Computed changes to a minibinder against a Weissella aminopeptidase

The target is an aminopeptidase from Weissella, and the sequence shown may be only one domain of it.

Target sequence: MTIANFDTLLAKYADVIITKGINVQKGQDVLIYAEIDQVPLTHALIAAAYAKGANKVDVEWKDSYLQKEFLNHADETTIATVPIWETVRAEYLVGRNTSRISVVSADPDALGSVNPDTVATYAKAAARAKKPIMEATMNNDLSWVVVSAASQAWAEKVFPELQGEAATDRLWSEIFKITRIGVTNDVEADWDAHIAKLTEKATWLNENNFKELRYTSPSECDPSS

Starting minibinder, the first reference: GKSPYEEFVEEVKEIAKEIGSDSNKLLLLLFIRLAFVVSSNGKNKKKLIAEIAEFIAEYSPKPLSPEEIIKLAEKLYKAFKNAFKEYLF

Nothing here was tested at the bench: the structures are models, and every effect on binding is a model's prediction.

The first design combines three changes, F36M/K46N/P66E. In the binder's second helix, F36 sits in a greasy pocket formed by the target's Y13, V16, I17, T179 and W191. K46, at the start of the third helix, lies against A202, N206 and F210 and hydrogen-bonds to N206. P66, in the fourth helix, has no steady partner. The predicted effect is close to nil, so the reference stays as it is. In the model, M36 keeps V16, I17 and W191 and adds V147, N46 keeps the hydrogen bond to N206, and E66 rests on W204. Methionine is also nonpolar, which probably explains why the pocket tolerates it.

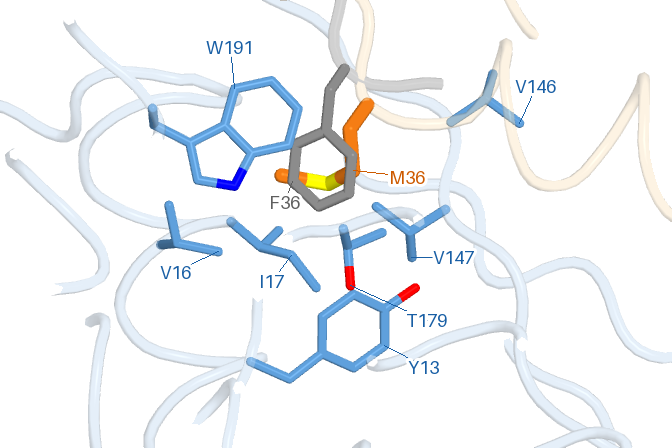
F36M, with the old side chain in gray, the new one in orange and the target's Y13, V16, I17, V146, V147, T179 and W191 in blue. Only one of the repeated predictions is pictured each time, with dashes for its possible hydrogen bonds; the text follows the consensus of the predictions, so the two can differ.

The next design carries L27I/K47R/L88F. L27 makes only slight contact with the target's P108 and W154. K47, in the third helix, hydrogen-bonds to T199. L88, near the binder's C-terminus, lays its side chain on W144 while its backbone hydrogen-bonds to R100. This design is a poorer predicted binder, and the reference is kept. The model doesn't settle on a trustworthy placement, so there are no new contacts to read, and nothing shows which of the three changes does the harm.

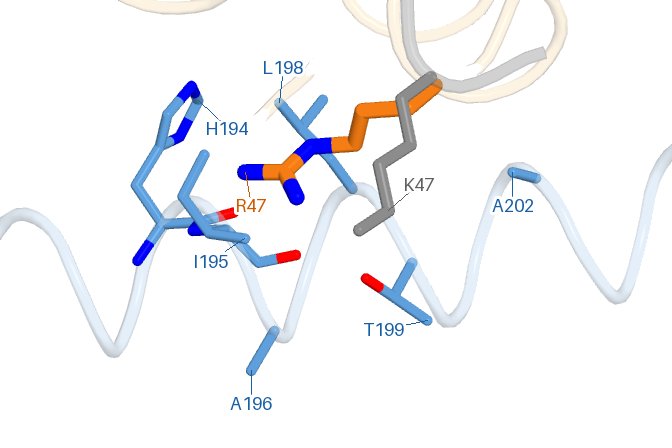
K47R laid onto the earlier design's pose, near the target's H194, I195, A196, L198, T199 and A202.

K46N is now made alone, replacing the lysine that touches A202, N206 and F210 and hydrogen-bonds to N206. In silico it performs about as well as the reference, which doesn't change. N46 touches A202 and L205 but no longer bonds to N206, and F36 loses Y13 while K47 loses its bond to T199. Asparagine is shorter and uncharged, so it probably reaches less of this surface, yet the prediction hardly registers the loss.

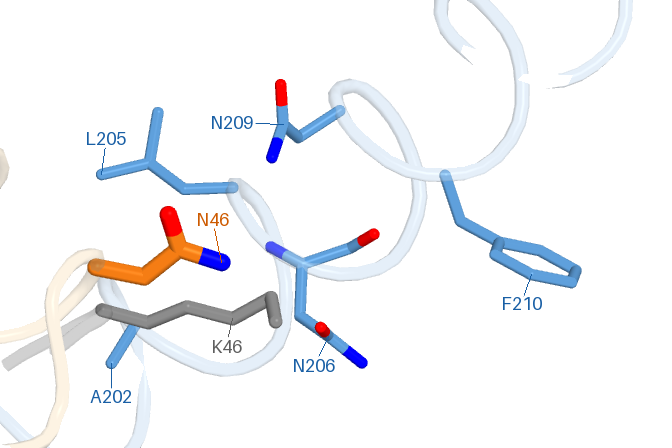
K46N beside the target's A202, L205, N206, N209 and F210.

G42Y puts a large aromatic ring where the loop after the second helix had no side chain at all, and where G42 had no steady contact. The modelled interface neither improves nor deteriorates appreciably, and the change isn't carried forward. Y42 does find partners, lying against the target's M138 and W144, but K47 loses its hydrogen bond to T199. An aromatic side chain suits a neighborhood of methionine and tryptophan; why that brings no predicted gain here, the contacts don't say.

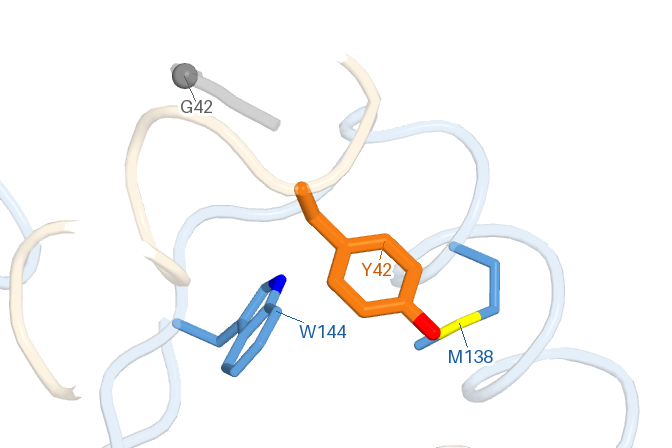
G42Y, with the old binder laid onto the new pose, beside the target's M138 and W144.

Another triple follows: N41A/E51T/F89W. N41, at the end of the second helix, hydrogen-bonds through its side chain to the backbone of I22. E51, in the third helix, hydrogen-bonds to H194 and lies on L198. F89, the last residue, covers I133 and M134. Affinity is expected to fall sharply, by a large margin, and the reference stands. Here too the model gives no reliable pose. The design gives up two side chains that make polar contacts with the target, which may contribute, but the three changes can't be separated.

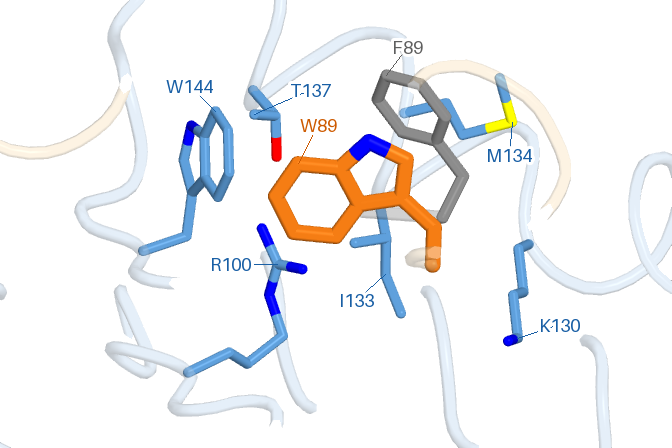
F89W near the target's R100, K130, I133, M134, T137 and W144.

The next design is F31W/V37I/N41S, all in the second helix. F31 sits on two valines of the target, V104 and V146; V37 only grazes L198; N41 bonds to the backbone of I22. The prediction is level with the reference, which remains in place. W31 makes only weak contact with V104, S148 and W154, whereas I37 settles on W191 and L198. S41 loses the bond to I22 and merely brushes I195. The better contact at 37 may offset the weaker ones at 31 and 41, though the design can't prove it.

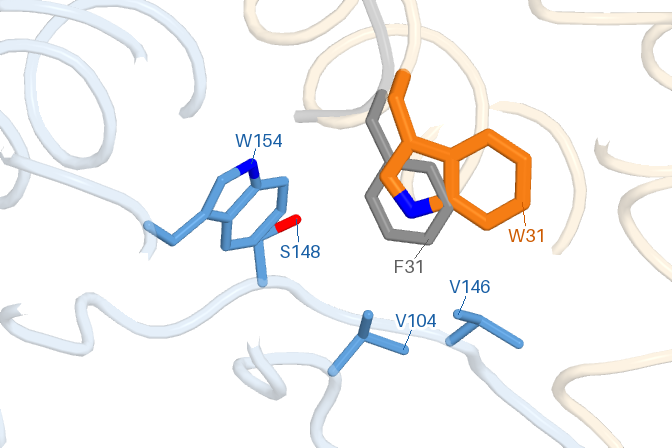
F31W beside the target's V104, V146, S148 and W154.

N24E/N41L/E67S comes next. N24 opens the second helix, touching K157 and V158 and bonding to the backbone of K157; N41 bonds to the backbone of I22; E67, in the fourth helix, rests on T216. The predicted effect is again too small to matter, and the reference is unchanged. L41 swaps its polar partner for the nonpolar I195 and L198. E24 only skims K157 despite the opposite charge, and S67 touches nothing steadily. Gains and losses may roughly cancel.

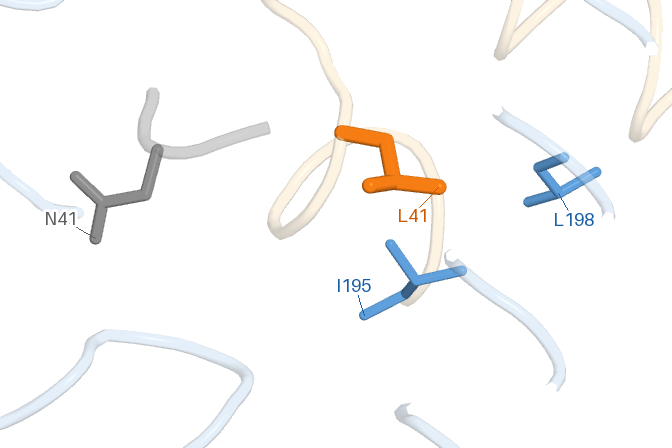
N41L, with the old binder laid onto the new pose, beside the target's I195 and L198.

K47I is a single change in the third helix, where K47 touches T199 and hydrogen-bonds to it. Predicted binding barely moves, and the change isn't kept. I47 turns to L198 instead, while F36 loses Y13 and T179 and K46 loses F210. One plausible reading is that a nonpolar contact replaces a polar one at little net cost.

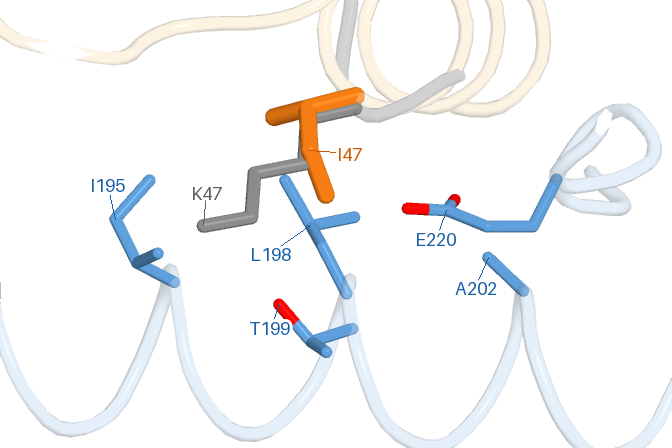
K47I near the target's I195, L198, T199, A202 and E220.

The next design joins F36M/K47I/F84L. F36 fills the pocket of Y13, V16, I17, T179 and W191, K47 bonds to T199, and F84, in the fourth helix, lies on V146. This one outperforms the reference in silico and replaces it. M36 contacts V16, I17, V147 and W191, I47 contacts L198, and L84 moves from V146 to W144. Elsewhere, R33 is no longer held close to the target's R180, a pairing of like charges. All three new side chains are nonpolar and meet nonpolar partners, which may help. K47I alone made no clear difference, F36M was flat in another combination, and F84L has not been seen alone, so the credit stays shared.

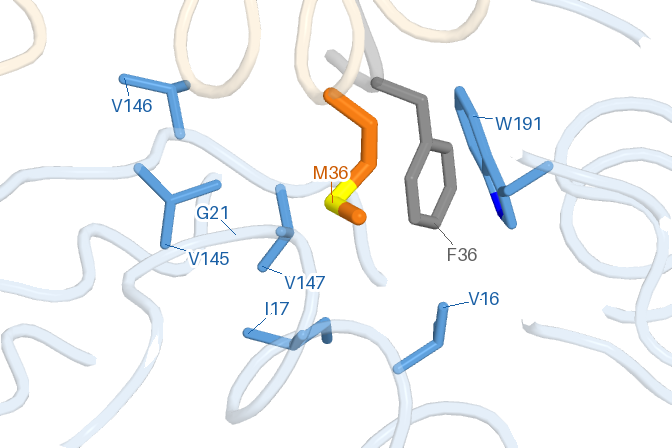
F36M beside the target's V16, I17, G21, V145, V146, V147 and W191.

On this new reference, E51S/E54Y/A57Q alters one face of the third helix. E51 hydrogen-bonds to H194 and touches L198, E54 forms a salt bridge with K201, and A57 has no steady contact. The modelled interface deteriorates, and the reference is retained. S51 keeps L198 but loses H194; Y54 touches and hydrogen-bonds to K197; Q57 only skims K201. The likely reason is charge: two acids disappear from a region rich in target lysines, and a neutral tyrosine can't replace a salt bridge.

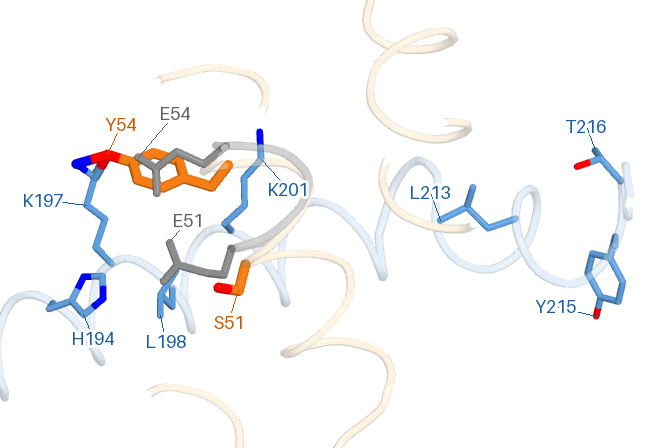
E54Y and E51S near the target's H194, K197, L198, K201, L213, Y215 and T216.

Y5W swaps one aromatic residue for a larger one in the first helix, where Y5 lies on P108. It is neither a better nor a poorer predicted binder to any clear degree, and the reference holds. W5 lies on the same proline, so the contact is probably much alike with either ring.

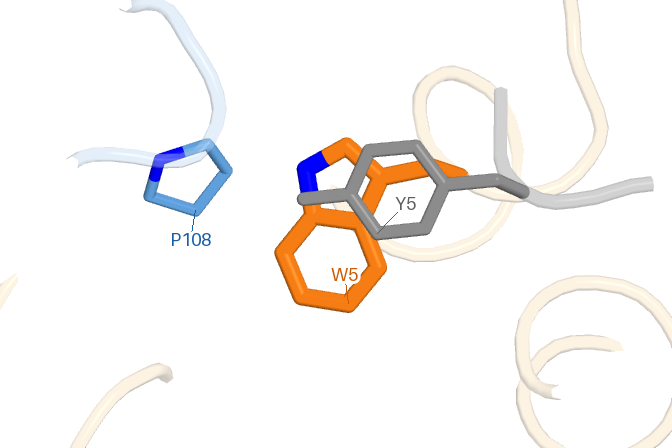
Y5W beside the target's P108.

K43Q removes a positive charge from the loop after the second helix, where K43 now touches N140. There is no meaningful predicted change, and the reference is kept. Q43 has no steady partner, the binder shifts somewhat in its pose, and F89 loses K130. The lysine's contact seems to be worth little.

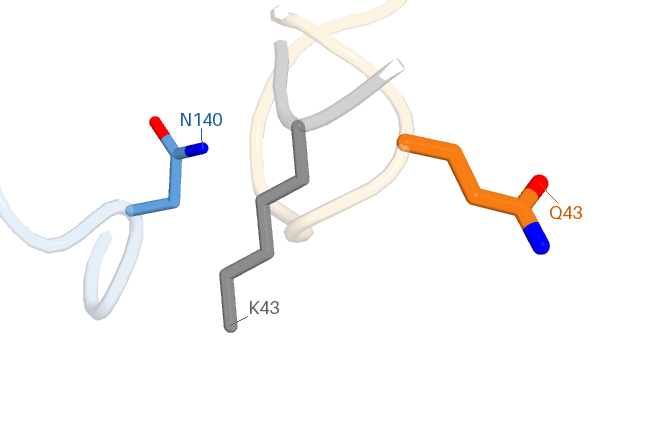
K43Q beside the target's N140.

L28A trims a side chain in the second helix, where L28 lies on W154 and V158. The predicted effect is positive, and the design becomes the reference. A28 still touches both residues. Around it, N24 regains K157 and E54 gains a salt bridge with K197, while A50 loses K201. As this is a single change, the benefit belongs to it, perhaps because a smaller side chain lets the surroundings settle more favorably.

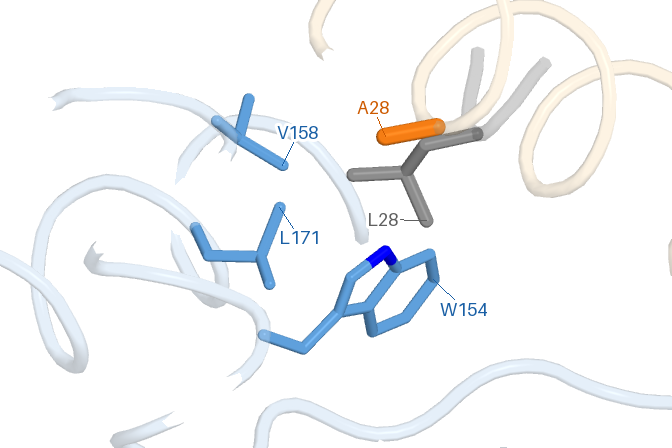
L28A beside the target's W154, V158 and L171.

M36P/A57K/P66Q is built on that reference. M36 contacts V16, I17, V147 and W191, A57 has no steady partner, and P66 only grazes L213. Expected affinity stays about where it was, and the reference isn't replaced. P36 keeps just faint contact with V145 and V146, K57 finds nothing, and Q66 rests on W204. The pose shifts, and N24, L27 and A35 each lose a contact. Proline usually disturbs a helix, so a flat result is surprising, and the contacts don't explain it.

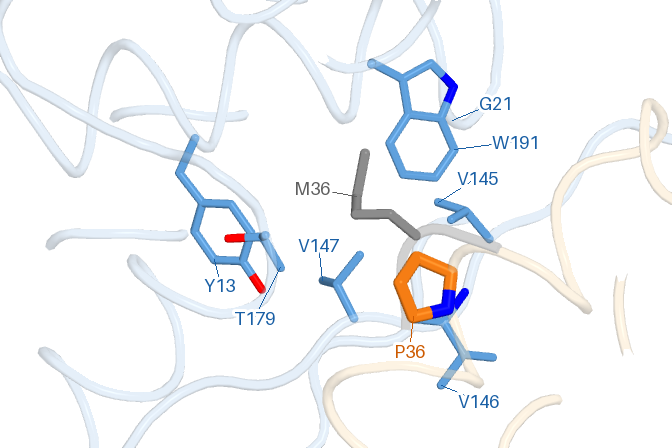
M36P near the target's Y13, G21, V145, V146, V147, T179 and W191.

K46N/P66E/K85R follows. K46 touches N206, P66 grazes L213, and K85, late in the fourth helix, lies on M134. The design is a better predicted binder and becomes the reference. N46 now touches A202, R85 stays on M134, E66 has no steady contact, and M36 picks up Y13. These small shifts don't account for the gain. K46N was flat alone on the starting design, as it was with P66E and F36M, and K85R is not isolated, so no single change can claim the result.

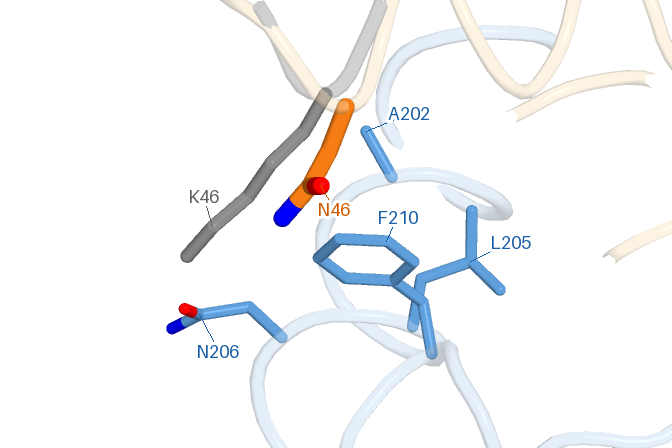
K46N beside the target's A202, L205, N206 and F210.

G42Y is made once more, now on this altered background, where G42 still has no steady contact. This time it is expected to enhance affinity, and the design is carried forward as the reference. Y42 lies on M138 and W144, just as before. Elsewhere, S39 reaches W144, F89 reaches K130 and E66 forms a salt bridge with K201, while M36 loses Y13 and S40 loses its contacts with S143 and W144. The ring suits this nonpolar corner, and the different outcome probably reflects the changed surroundings.

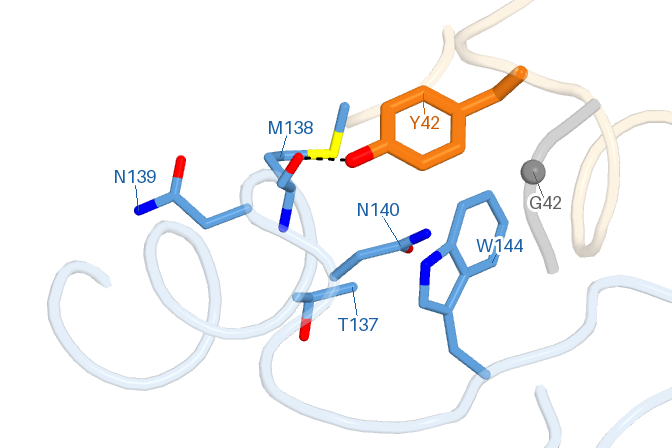
G42Y, with the old binder laid onto the new pose, near the target's T137, M138, N139, N140 and W144.

F89Q exchanges the terminal aromatic residue for a polar one. F89 touches Y33, R100, K130, I133 and M134, and its backbone hydrogen-bonds to K62. The prediction comes out about even, so the reference stays. Q89 keeps Y33, its side chain hydrogen-bonds to S102 and to the backbone of V103, and its backbone bonds to K130. New polar bonds probably make up for the lost nonpolar contact.

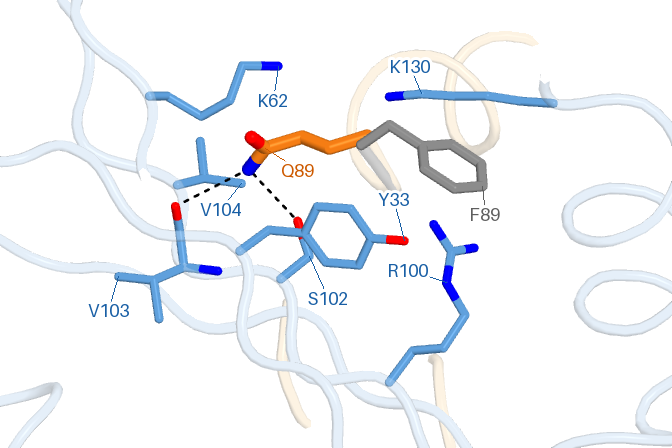
F89Q near the target's Y33, K62, R100, S102, V103, V104 and K130.

F31W is now tried by itself, replacing the phenylalanine that lies on V104 and V146. It underperforms the reference in silico and isn't kept. W31 only brushes S148, losing both valines, and N46 loses L205, though F89 gains T137. Tryptophan is probably too bulky for the place phenylalanine fills.

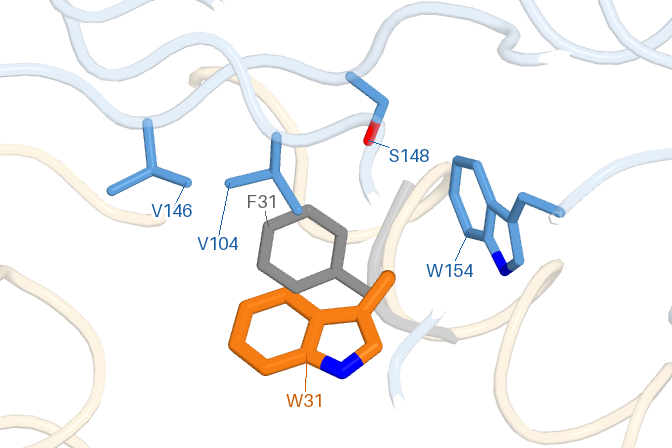
F31W beside the target's V104, V146, S148 and W154.

The best design overall is therefore the one with G42Y added last. It differs from the start by L28A/F36M/G42Y/K46N/K47I/P66E/F84L/K85R, and its predicted advantage over the start is large.

Final sequence: GKSPYEEFVEEVKEIAKEIGSDSNKLLALLFIRLAMVVSSNYKNKNILIAEIAEFIAEYSPKPLSEEEIIKLAEKLYKAFKNALREYLF

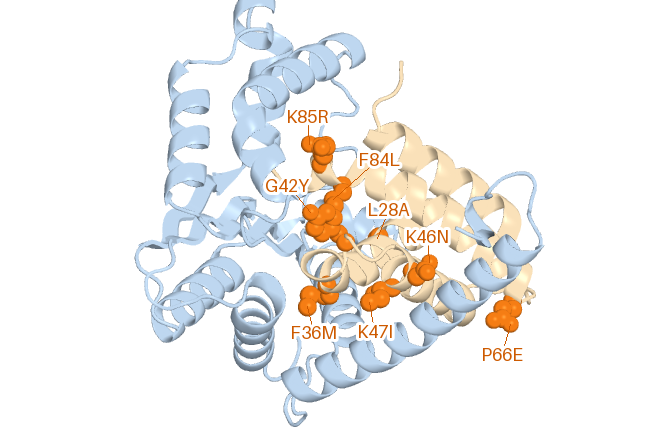
The whole final complex, target in pale blue and binder in pale orange, with the side chains that differ from the start as orange spheres.

What this target wants, as far as the predictions go, is a largely nonpolar second helix set against its strand residues V104, W144, V145, V146 and V147, with W154, V158 and W191 alongside. Position 31 favors phenylalanine: tryptophan weakened or lost the valine contacts both times and was worse when tried alone. Position 28 favors a small alanine over leucine. Position 36 accepts methionine or phenylalanine; proline gave up most contacts there without a clear predicted penalty, so that pocket's weight remains uncertain.

The loop at 42 favors tyrosine against M138 and W144, but only in the later background. At 47, isoleucine against L198 is acceptable, and it belongs to a combination that improved. Leucine at 84, asparagine at 46, glutamate at 66 and arginine at 85 likewise come from improved combinations, without proof that each helps.

Facing H194, K197 and K201, the third helix is best left with its acids at 51 and 54; the designs that replaced them fared worse, though always alongside other changes. At the C-terminus, the backbones of Y87 and L88 bond to S102 and R100, while position 89 accepts phenylalanine or glutamine. The predictions favor avoiding excess bulk at 31 and the loss of negative charge near the lysines. They also favor judging a change again once its surroundings have changed.